Q: The target is a Bacteroides HicA family toxin, from a type II toxin-antitoxin system: MKYSEFYKLIEAAGWTIDKGTNHYKYVHPDFDYFIPVARHQSHEVPRGTLESMMKAAGLKKKKEKKENK

The starting antibody Fv, numbered sequentially along each chain, is: VH: EVQLVESGGALVQPGRSLRLSCAASGFTLSRYNMHWVRQAPGKGLEWVSGIREYGGRTGYADSVKGRFTISRDNAKNSLYLQVNSLRAEDTALYYCVKIGNRLDDDDEDYDDDDYWGQGTLVTVSS VL: DIVMTQFPLSLPVTPGEPASISCRSSQSLRSSKISSNLDWYLQKPGQSPQLLIYLESFRDSGVPDRFSGSGSGTDFTLKISRVEAEDVGVYYCMQDYSPNTFGQGTRLEIK

This is the structural model for those sequences.
Amino acid sequence: MKYSEFYKLIEAAGWTIDKGTNHYKYVHPDFDYFIPVARHQSHEVPRGTLESMMKAAGLKKKKEKKENK
Amino acid sequence: EVQLVESGGALVQPGRSLRLSCAASGFTLSRYNMHWVRQAPGKGLEWVSGIREYGGRTGYADSVKGRFTISRDNAKNSLYLQVNSLRAEDTALYYCVKIGNRLDDDDEDYDDDDYWGQGTLVTVSS
Amino acid sequence: DIVMTQFPLSLPVTPGEPASISCRSSQSLRSSKISSNLDWYLQKPGQSPQLLIYLESFRDSGVPDRFSGSGSGTDFTLKISRVEAEDVGVYYCMQDYSPNTFGQGTRLEIK
């Protein structure tokens, strides 16, 4: 999945771009954090990075165990 | 290849005016936030002015507000800084800066980095 | 305007040792909810400045992971876990509101 495709996906989930500063970020009323706009958006998102960003966006939760290690 | 080439710097007397130019190539200037940043000889960086993508808002440092005007010409792919009522403290190397912040990009080029030009020198001396 | 104060202004370091540069803002750089609008730049000798860290803690592309940023809304730190000879230059913090303002710079030198 390219970064551009990921950003379209989170826009569909209610994230909006904040362009108030030089470095753009996505904000969502249900979250107290932002998702920064990647500076190399046309590339494929590395698989681990994509999973982390999907989780941060609230789009995907796998069955996960909290007792890691 | 991205290039920013500044010009128009000169040695001038206080109270005079100059027009600084920044010719951009390798990217479409109107798609990016563009800035002027200056550096007095032997001193640190000072942000001077900025213009948002697609003719958005402009901003100015308090030290230049009312005297300097940022603009761009999309047909010439160029950024400008009109510098009026020049003072000794305006003596500096003036950089043109592209901010790599493009969000929506349908082309295959993804190398969307920041770029700084070489600068154009303004010397204000009586 | 938001005043940015850097310290130290001069930082001599032995290669292989860690380094830490601090930056303080006169106002919180936290945005309306969750962002800290603080960037770090490096100006190497004879070069134009280059972005290292944006939004307090995000490394720009190609920046080594020995560089890290952290902060608390008004107090910010750039850390270099192991200084290399190529790291010499002047480091600037910059707050990213309009009008933008830079700190005075920290000159990192090999002693």
């Amino acid at each position: 999945m390219k970064y551009s495709e990921f950003y379209k996906l989170i826009e569909a989930a209610g994230w909006t771009i904040d362009k108030g500063t030089n470095h753009y970020k996505y904000v969502h009323p249900d979250f107290d954090y932002f998702i920064p706009v990647a500076r190399h958006q046309s590339h494929e998102v590395p698989r681990g990075t994509l999973e982390s960003m999907m989780k941060a966006a609230g789009l995907k939760k796998k069955k996960e165990k909290k007792e890691n290690k | 290849e991205v290039q920013l080439v500044e010009s128009g710097g000169a040695l001038v007397q206080p109270g005079r005016s100059l027009r600084l130019s920044c010719a951009a190539s390798g990217f479409t200037l109107s798609r990016y936030n563009m800035h002027w940043v200056r550096q007095a000889p032997g001193k640190g960086l000072e942000w001077v002015s900025g213009i948002r993508e697609y003719g958005g808002r402009t901003g100015y440092a308090d030290s230049v507000k009312g005297r300097f005007t940022i603009s761009r010409d999309n047909a010439k792919n160029s950024l400008y800084l009109q510098v009026n009522s020049l003072r000794a403290e305006d003596t500096a190397l003036y950089y043109c800066v592209k901010i790599g912040n493009r969000l929506d990009d349908d082309d295959e080029d993804y190398d969307d980095d920041d770029y700084w030009g070489q600068g154009t020198l303004v010397t204000v001396s009586s | 305007d938001i005043v940015m104060t850097q310290f130290p202004l001069s930082l001599p370091v032995t290669p292989g040792e860690p380094a830490s540069i601090s930056c303080r803002s006169s106002q919180s750089l936290r945005s309306s909810k969750i962002s800290s609008n603080l960037d770090w730049y490096l100006q190497k000798p004879g070069q134009s400045p280059q972005l290292l860290i944006y939004l307090e803690s995000f490394r720009d592309s190609g920046v080594p992971d020995r560089f890290s940023g952290s902060g608390s809304g008004t107090d910010f730190t750039l850390k270099i876990s192991r200084v290399e000879a190529e790291d010499v230059g002047v480091y600037y913090c910059m707050q990213d509101y309009s009008p933008n303002t830079f700190g005075q710079g920290t000159r990192l030198e090999i002693k």

Where is the site?

A: It centres on the target's D18–K25 and Y33–S42 stretches, mostly loops, beside helical Y3, Y7, S52 and M53. All structures and outcomes here are computed rather than measured.

Q: The starting design has no reliable pose, hence no assignable contacts. How does VH I99D with VL D60A affect predicted binding?

A: Predicted binding decreases. The mutant also lacks a reliable pose, so contacts offer no explanation.

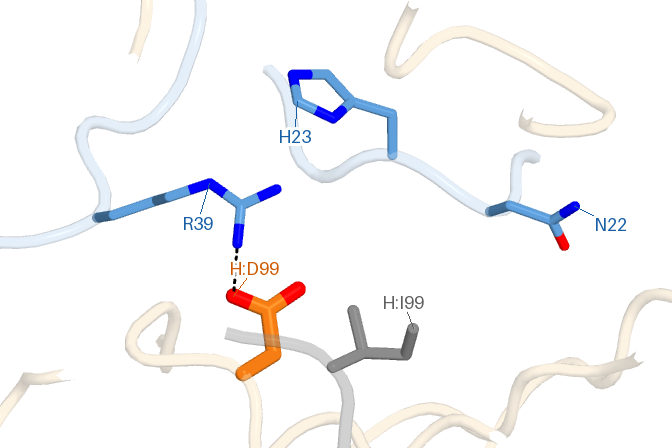
VH I99D near target N22, H23 and R39, with old side chains gray, new ones orange and target residues blue. Dashes in these pictures mark polar contacts in a single prediction; the text goes by what most predictions agree on, which may be fewer bonds.

Q: Again without known contacts, would VH R102Y/D112E with VL N37D/S57L be expected to raise or lower binding?

A: Raise it, the models predict, making this the incumbent. A pose emerges: VH Y102 lies against target H23, Y24 and V37–R39, VH E112 hydrogen-bonds to R39 and H40, and VL D37 forms a salt bridge with K25. VL L57 makes no lasting contact. Shedding positive charge and adding an aromatic ring plausibly suit this basic surface.

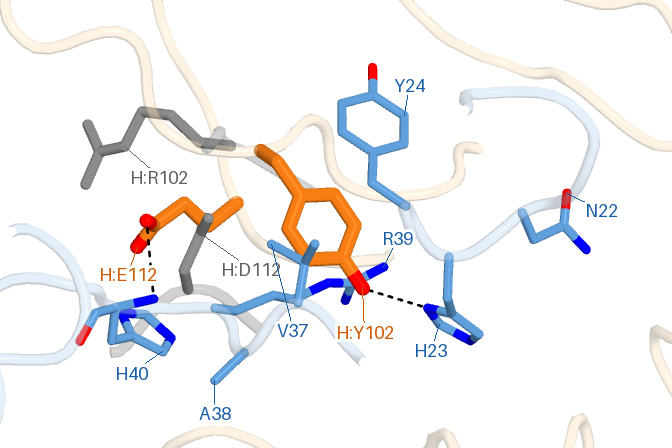
VH R102Y/D112E near target H23, Y24 and V37–H40.

Q: VH I99 touches target N22, VH N101 hydrogen-bonds to Y24, VL K33 meets Y33 and A56, and VL S61 meets H40. Does VH I99L/N101W with VL K33R/S61D strengthen predicted binding?

A: No, predicted binding gets much weaker, with no dependable pose. Tryptophan may crowd target Y24, though any of the mutations could be responsible.

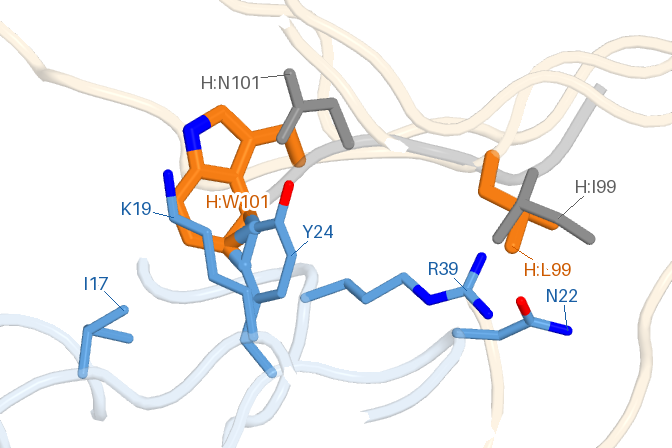
VH I99L/N101W near target N22, Y24 and R39.

Q: VH I99 rests on target N22, while VL E56 has no stable contact. Is VH I99D with VL E56N tolerated?

A: Yes, and predicted affinity even improves, giving a new incumbent. VH D99 only grazes target N22 and R39, and VL N56 stays unengaged. Elsewhere, VL R30 gains a salt bridge with D18 and contact with F34, so the benefit may be indirect. I99D fared differently earlier, with another background and partner.

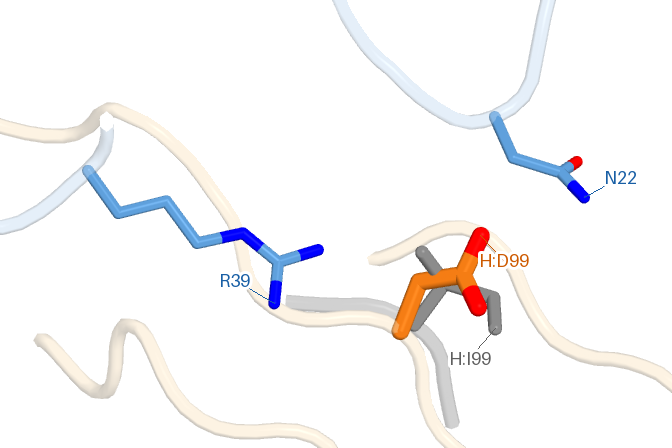
VH I99D near target N22 and R39.

Q: Besides those VL R30 contacts, VL F58 covers target Y3 and P36–A38. What is the impact of VL R30G/F58W?

A: Predicted binding falls sharply, and the pose becomes uncertain. Glycine cannot keep the salt bridge, and tryptophan may overfill the patch.

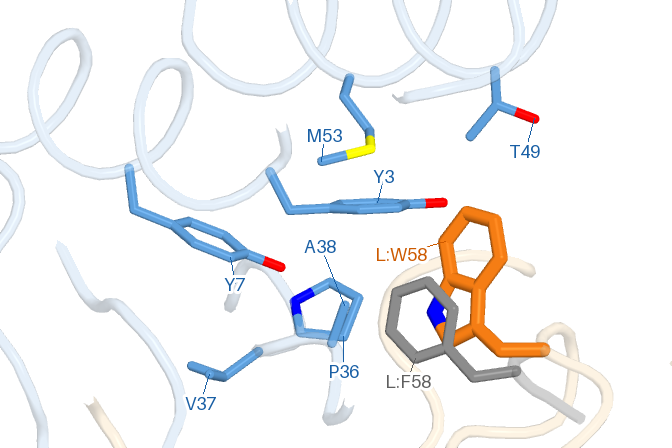
VL F58W near target Y3 and P36–A38.

Q: VL S35 touches target P36, and VL D96 hydrogen-bonds to N22 and the N22–H23 backbone. Changing R30 and F58 too, would VL R30Q/S35W/F58W/D96L be expected to raise or lower binding?

A: It is predicted to lower it greatly, leaving no credible pose. Leucine cannot supply aspartate's side-chain hydrogen bonds, and the added bulk may compound that.

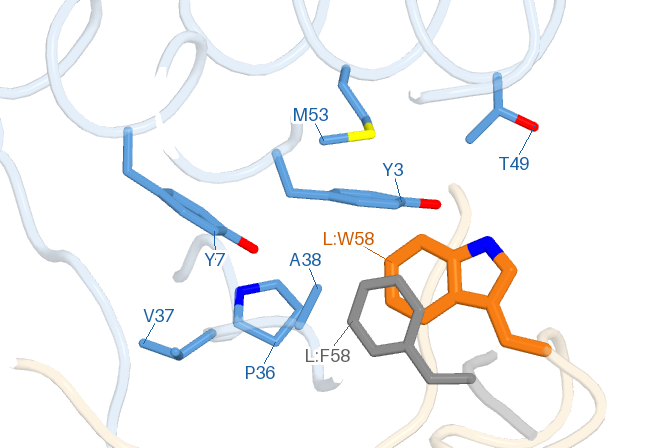
VL F58W beside target Y3, Y7 and P36–A38.

Q: VH N33 brushes target N22, VL S35 touches P36, VL D39 hydrogen-bonds to H23, and framework VL Y54 contacts H23, A38 and R39. Does VH N33R with VL S35D/D39E/Y54K strengthen modelled binding?

A: No, modelled binding is far weaker, without a trustworthy pose. Lysine may fare badly because it replaces a packing ring with positive charge near target R39.

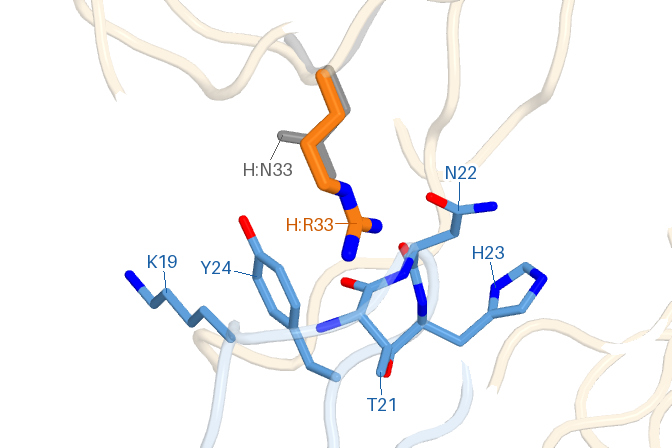
VH N33R, overlaid on the earlier pose, near target T21–Y24.

Q: VL D37 pairs with target K25, and VL D60 skims R39. Is VL D37N/D60N tolerated?

A: No, predicted affinity drops. VL N60 still skims R39, but N37 offers K25 only a hydrogen bond, and VL R30 loses D18 and F34. Negative charge probably matters here.

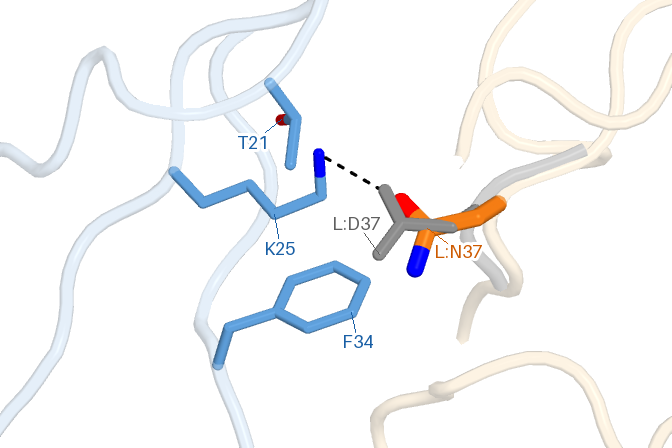
VL D37N near target T21, K25 and F34.

Q: VH G100 grazes target R39, VL L55 packs against H23 and P36, VL S61 hydrogen-bonds to H40, and VL D96 holds N22 and H23. What does VH G100S with VL L55K/S61F/D96S do?

A: Computed binding decreases greatly, and no pose is convincing. Putting lysine into a packed position while removing the aspartate is plausibly costly.

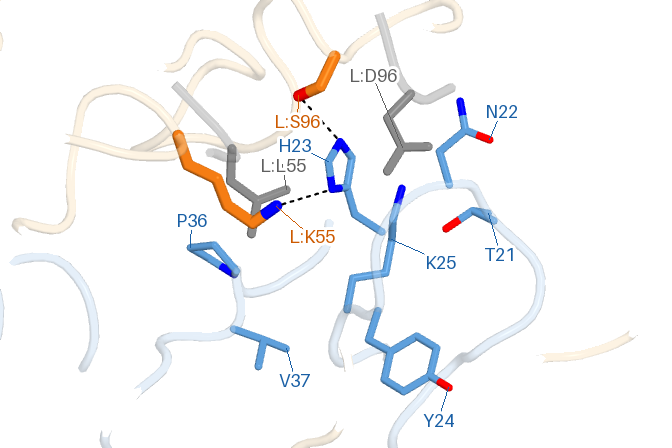
VL L55K/D96S near target N22, H23 and P36.

Q: VL R30 engages target D18 and F34, VL S31 brushes Y33 and F34, VL S32 touches F34, and VL Y54 spans H23, A38 and R39. Would VL R30W/S31K/S32R/Y54D be expected to raise or lower binding?

A: Lower it substantially, by prediction, with the pose unresolved. Both Y54 replacements remove the ring, suggesting that its packing matters, although neither comes alone.

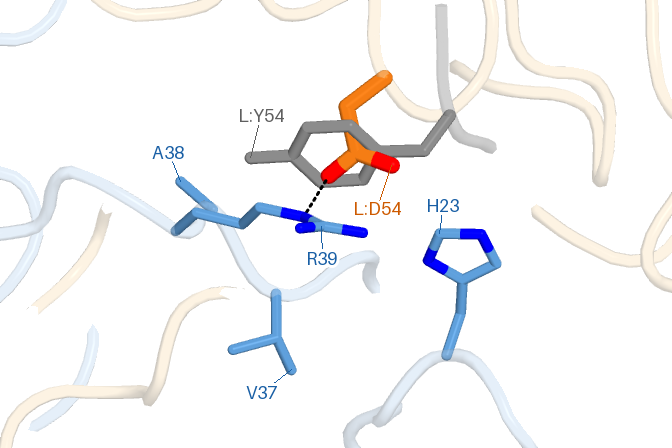
VL Y54D near target H23 and V37–R39.

Q: VL F58 covers target Y3 and P36–A38, and VL D96 grips N22 and H23. Does VL F58N/D96A strengthen computed binding?

A: No, predicted binding is much weaker, and placement is unreliable. Stripping a hydrophobic contact and a polar anchor together probably leaves too little support.

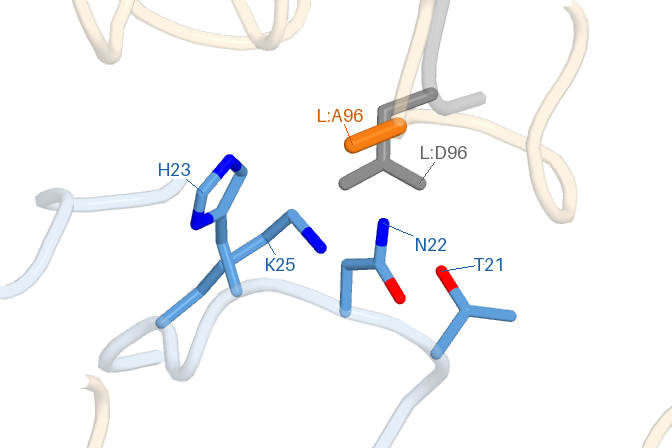
VL D96A near target N22 and H23.

Q: VH D99 lightly touches target N22 and R39, as VL S31 does Y33 and F34. Is VH D99Y with VL S31W tolerated?

A: No, some predicted affinity is lost. VH Y99 reaches R39 and VL W31 meets H23 and K25, but the pose shifts. VH R52 loses backbone hydrogen bonds to K19 and T21, and VL R30 loses D18. The rings seem to displace useful contacts.

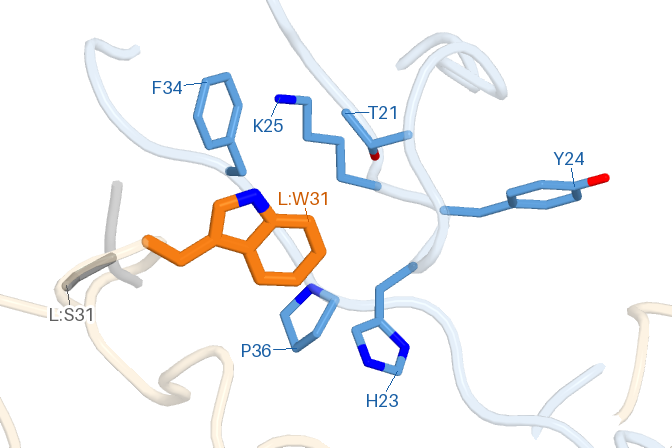
VL S31W near target H23, K25 and F34.

Q: VH G55 has no persistent contact, and VH D113 hydrogen-bonds to target H40. What is the impact of VH G55R/D113N?

A: Predicted binding increases, and this becomes the incumbent. Neither new side chain holds the target. However, VH N33 and R52 gain backbone hydrogen bonds to N22 and G20, and VH Y54 meets K19, while other bonds disappear. The loops may settle better, but the cause is unclear.

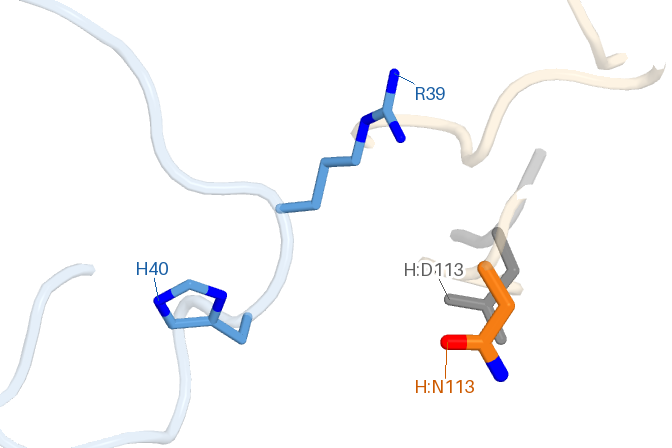
VH D113N near target R39 and H40.

Q: VL S35 touches target P36, while VL D96 hydrogen-bonds to N22 and contacts H23. Would VL S35F/D96H be expected to raise or lower binding?

A: Lower it markedly, the models predict, with no secure pose. Every VL D96 replacement accompanies such a collapse, suggesting a need for aspartate, though other mutations always come with it.

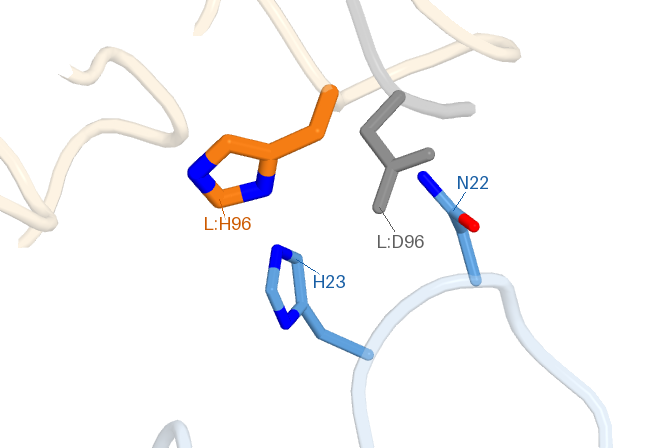
VL D96H near target N22 and H23.

Q: VH E112 lies against target R39 and H40, and VL F58 against Y3, P36–A38 and H40. Does VH E112D with VL F58Y strengthen predicted binding?

A: No, predicted binding gets far weaker. Both residues lose H40, although VH D112 hydrogen-bonds through its backbone to R39 and VL Y58 bonds to the P36 backbone. These modest changes hardly explain so large a drop.

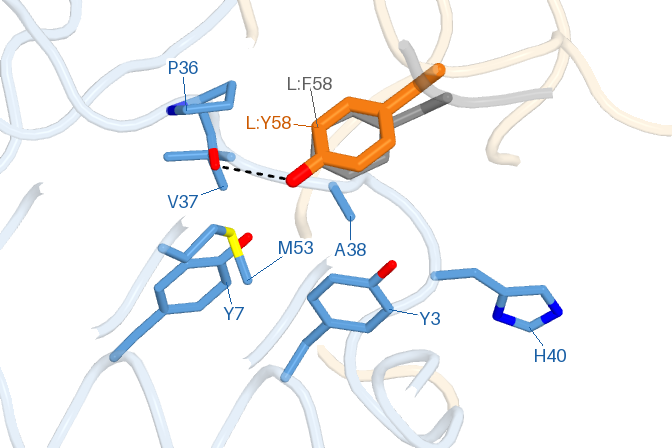
VL F58Y near target Y3, P36–A38 and H40.

Q: VH D99 grazes target N22 and R39, VH Y110 hydrogen-bonds to the R39 backbone, VL S31 brushes Y33 and F34, and VL L55 contacts H23, F34 and P36. Is VH D99V/Y110L with VL S31T/L55A tolerated?

A: No, predicted affinity falls steeply. VH V99 meets N22 and VL T31 changes little, but VH L110 disengages and VL A55 scarcely reaches P36. The lost hydrogen bond and packing probably outweigh the gains.

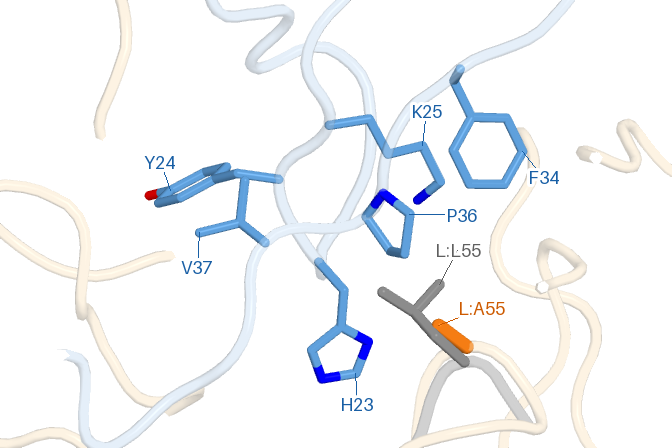
VL L55A near target H23, F34 and P36.

Q: VH Y102 hydrogen-bonds to target H23 and packs across Y24 and V37–R39, while VL D37 pairs with K25. How does VH Y102I with VL D37E affect modelled binding?

A: Predicted binding decreases. VL E37 keeps the salt bridge and adds F34, but VH I102 retains only Y24 and V37. Losing tyrosine's breadth and hydrogen bond is the likelier cause.

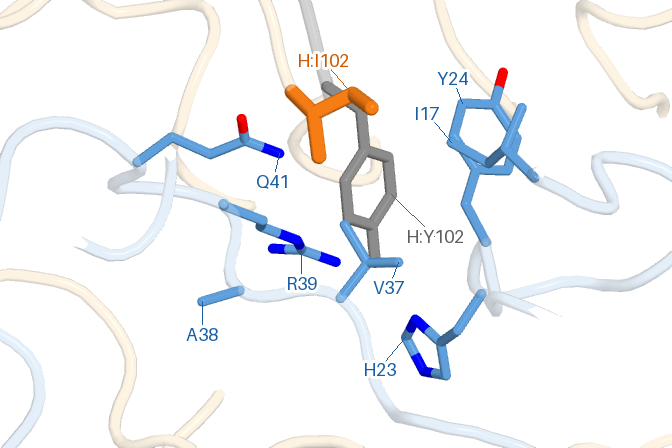
VH Y102I near target H23, Y24 and V37–R39.

Q: Which design is best overall?

A: The one carrying VH G55R/I99D/R102Y/D112E/D113N and VL N37D/E56N/S57L, with a confidently modelled interface and far better predicted binding than the start: VH: EVQLVESGGALVQPGRSLRLSCAASGFTLSRYNMHWVRQAPGKGLEWVSGIREYRGRTGYADSVKGRFTISRDNAKNSLYLQVNSLRAEDTALYYCVKDGNYLDDDDEDYDENDYWGQGTLVTVSS VL: DIVMTQFPLSLPVTPGEPASISCRSSQSLRSSKISSDLDWYLQKPGQSPQLLIYLNLFRDSGVPDRFSGSGSGTDFTLKISRVEAEDVGVYYCMQDYSPNTFGQGTRLEIK

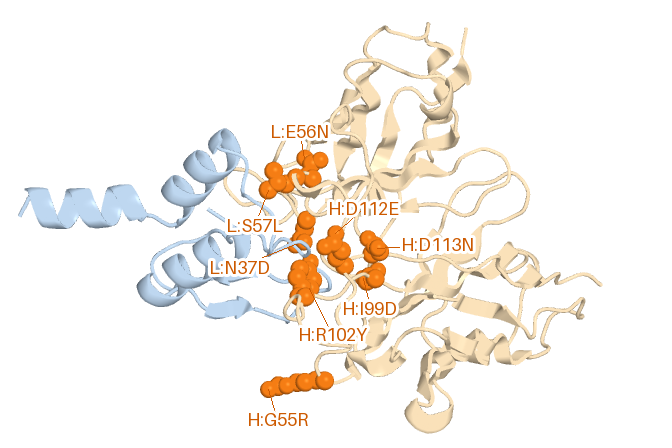
The final complex, with the target pale blue, the binder pale orange and side chains differing from the start as orange spheres.

Q: What does this target want from a binder?

A: The predictions favor aromatic and hydrophobic packing over target H23 and P36–R39: tyrosines at VH 102 and VL 54, leucine at VL 55 and phenylalanine at VL 58. Around these, they favor acidic partners: VL D37 for K25, VL D39 for H23, VL D96 for N22, VH D114 for R39 and VH E112 beside H40. VH Y110 adds a hydrogen bond to the R39 backbone.

They disfavor shrinking or charging the packing residues, neutralizing VL D37 or D96, and adding bulk at VL 31, 35 or 58. Since mutations always come in groups, each single-position preference remains an inference.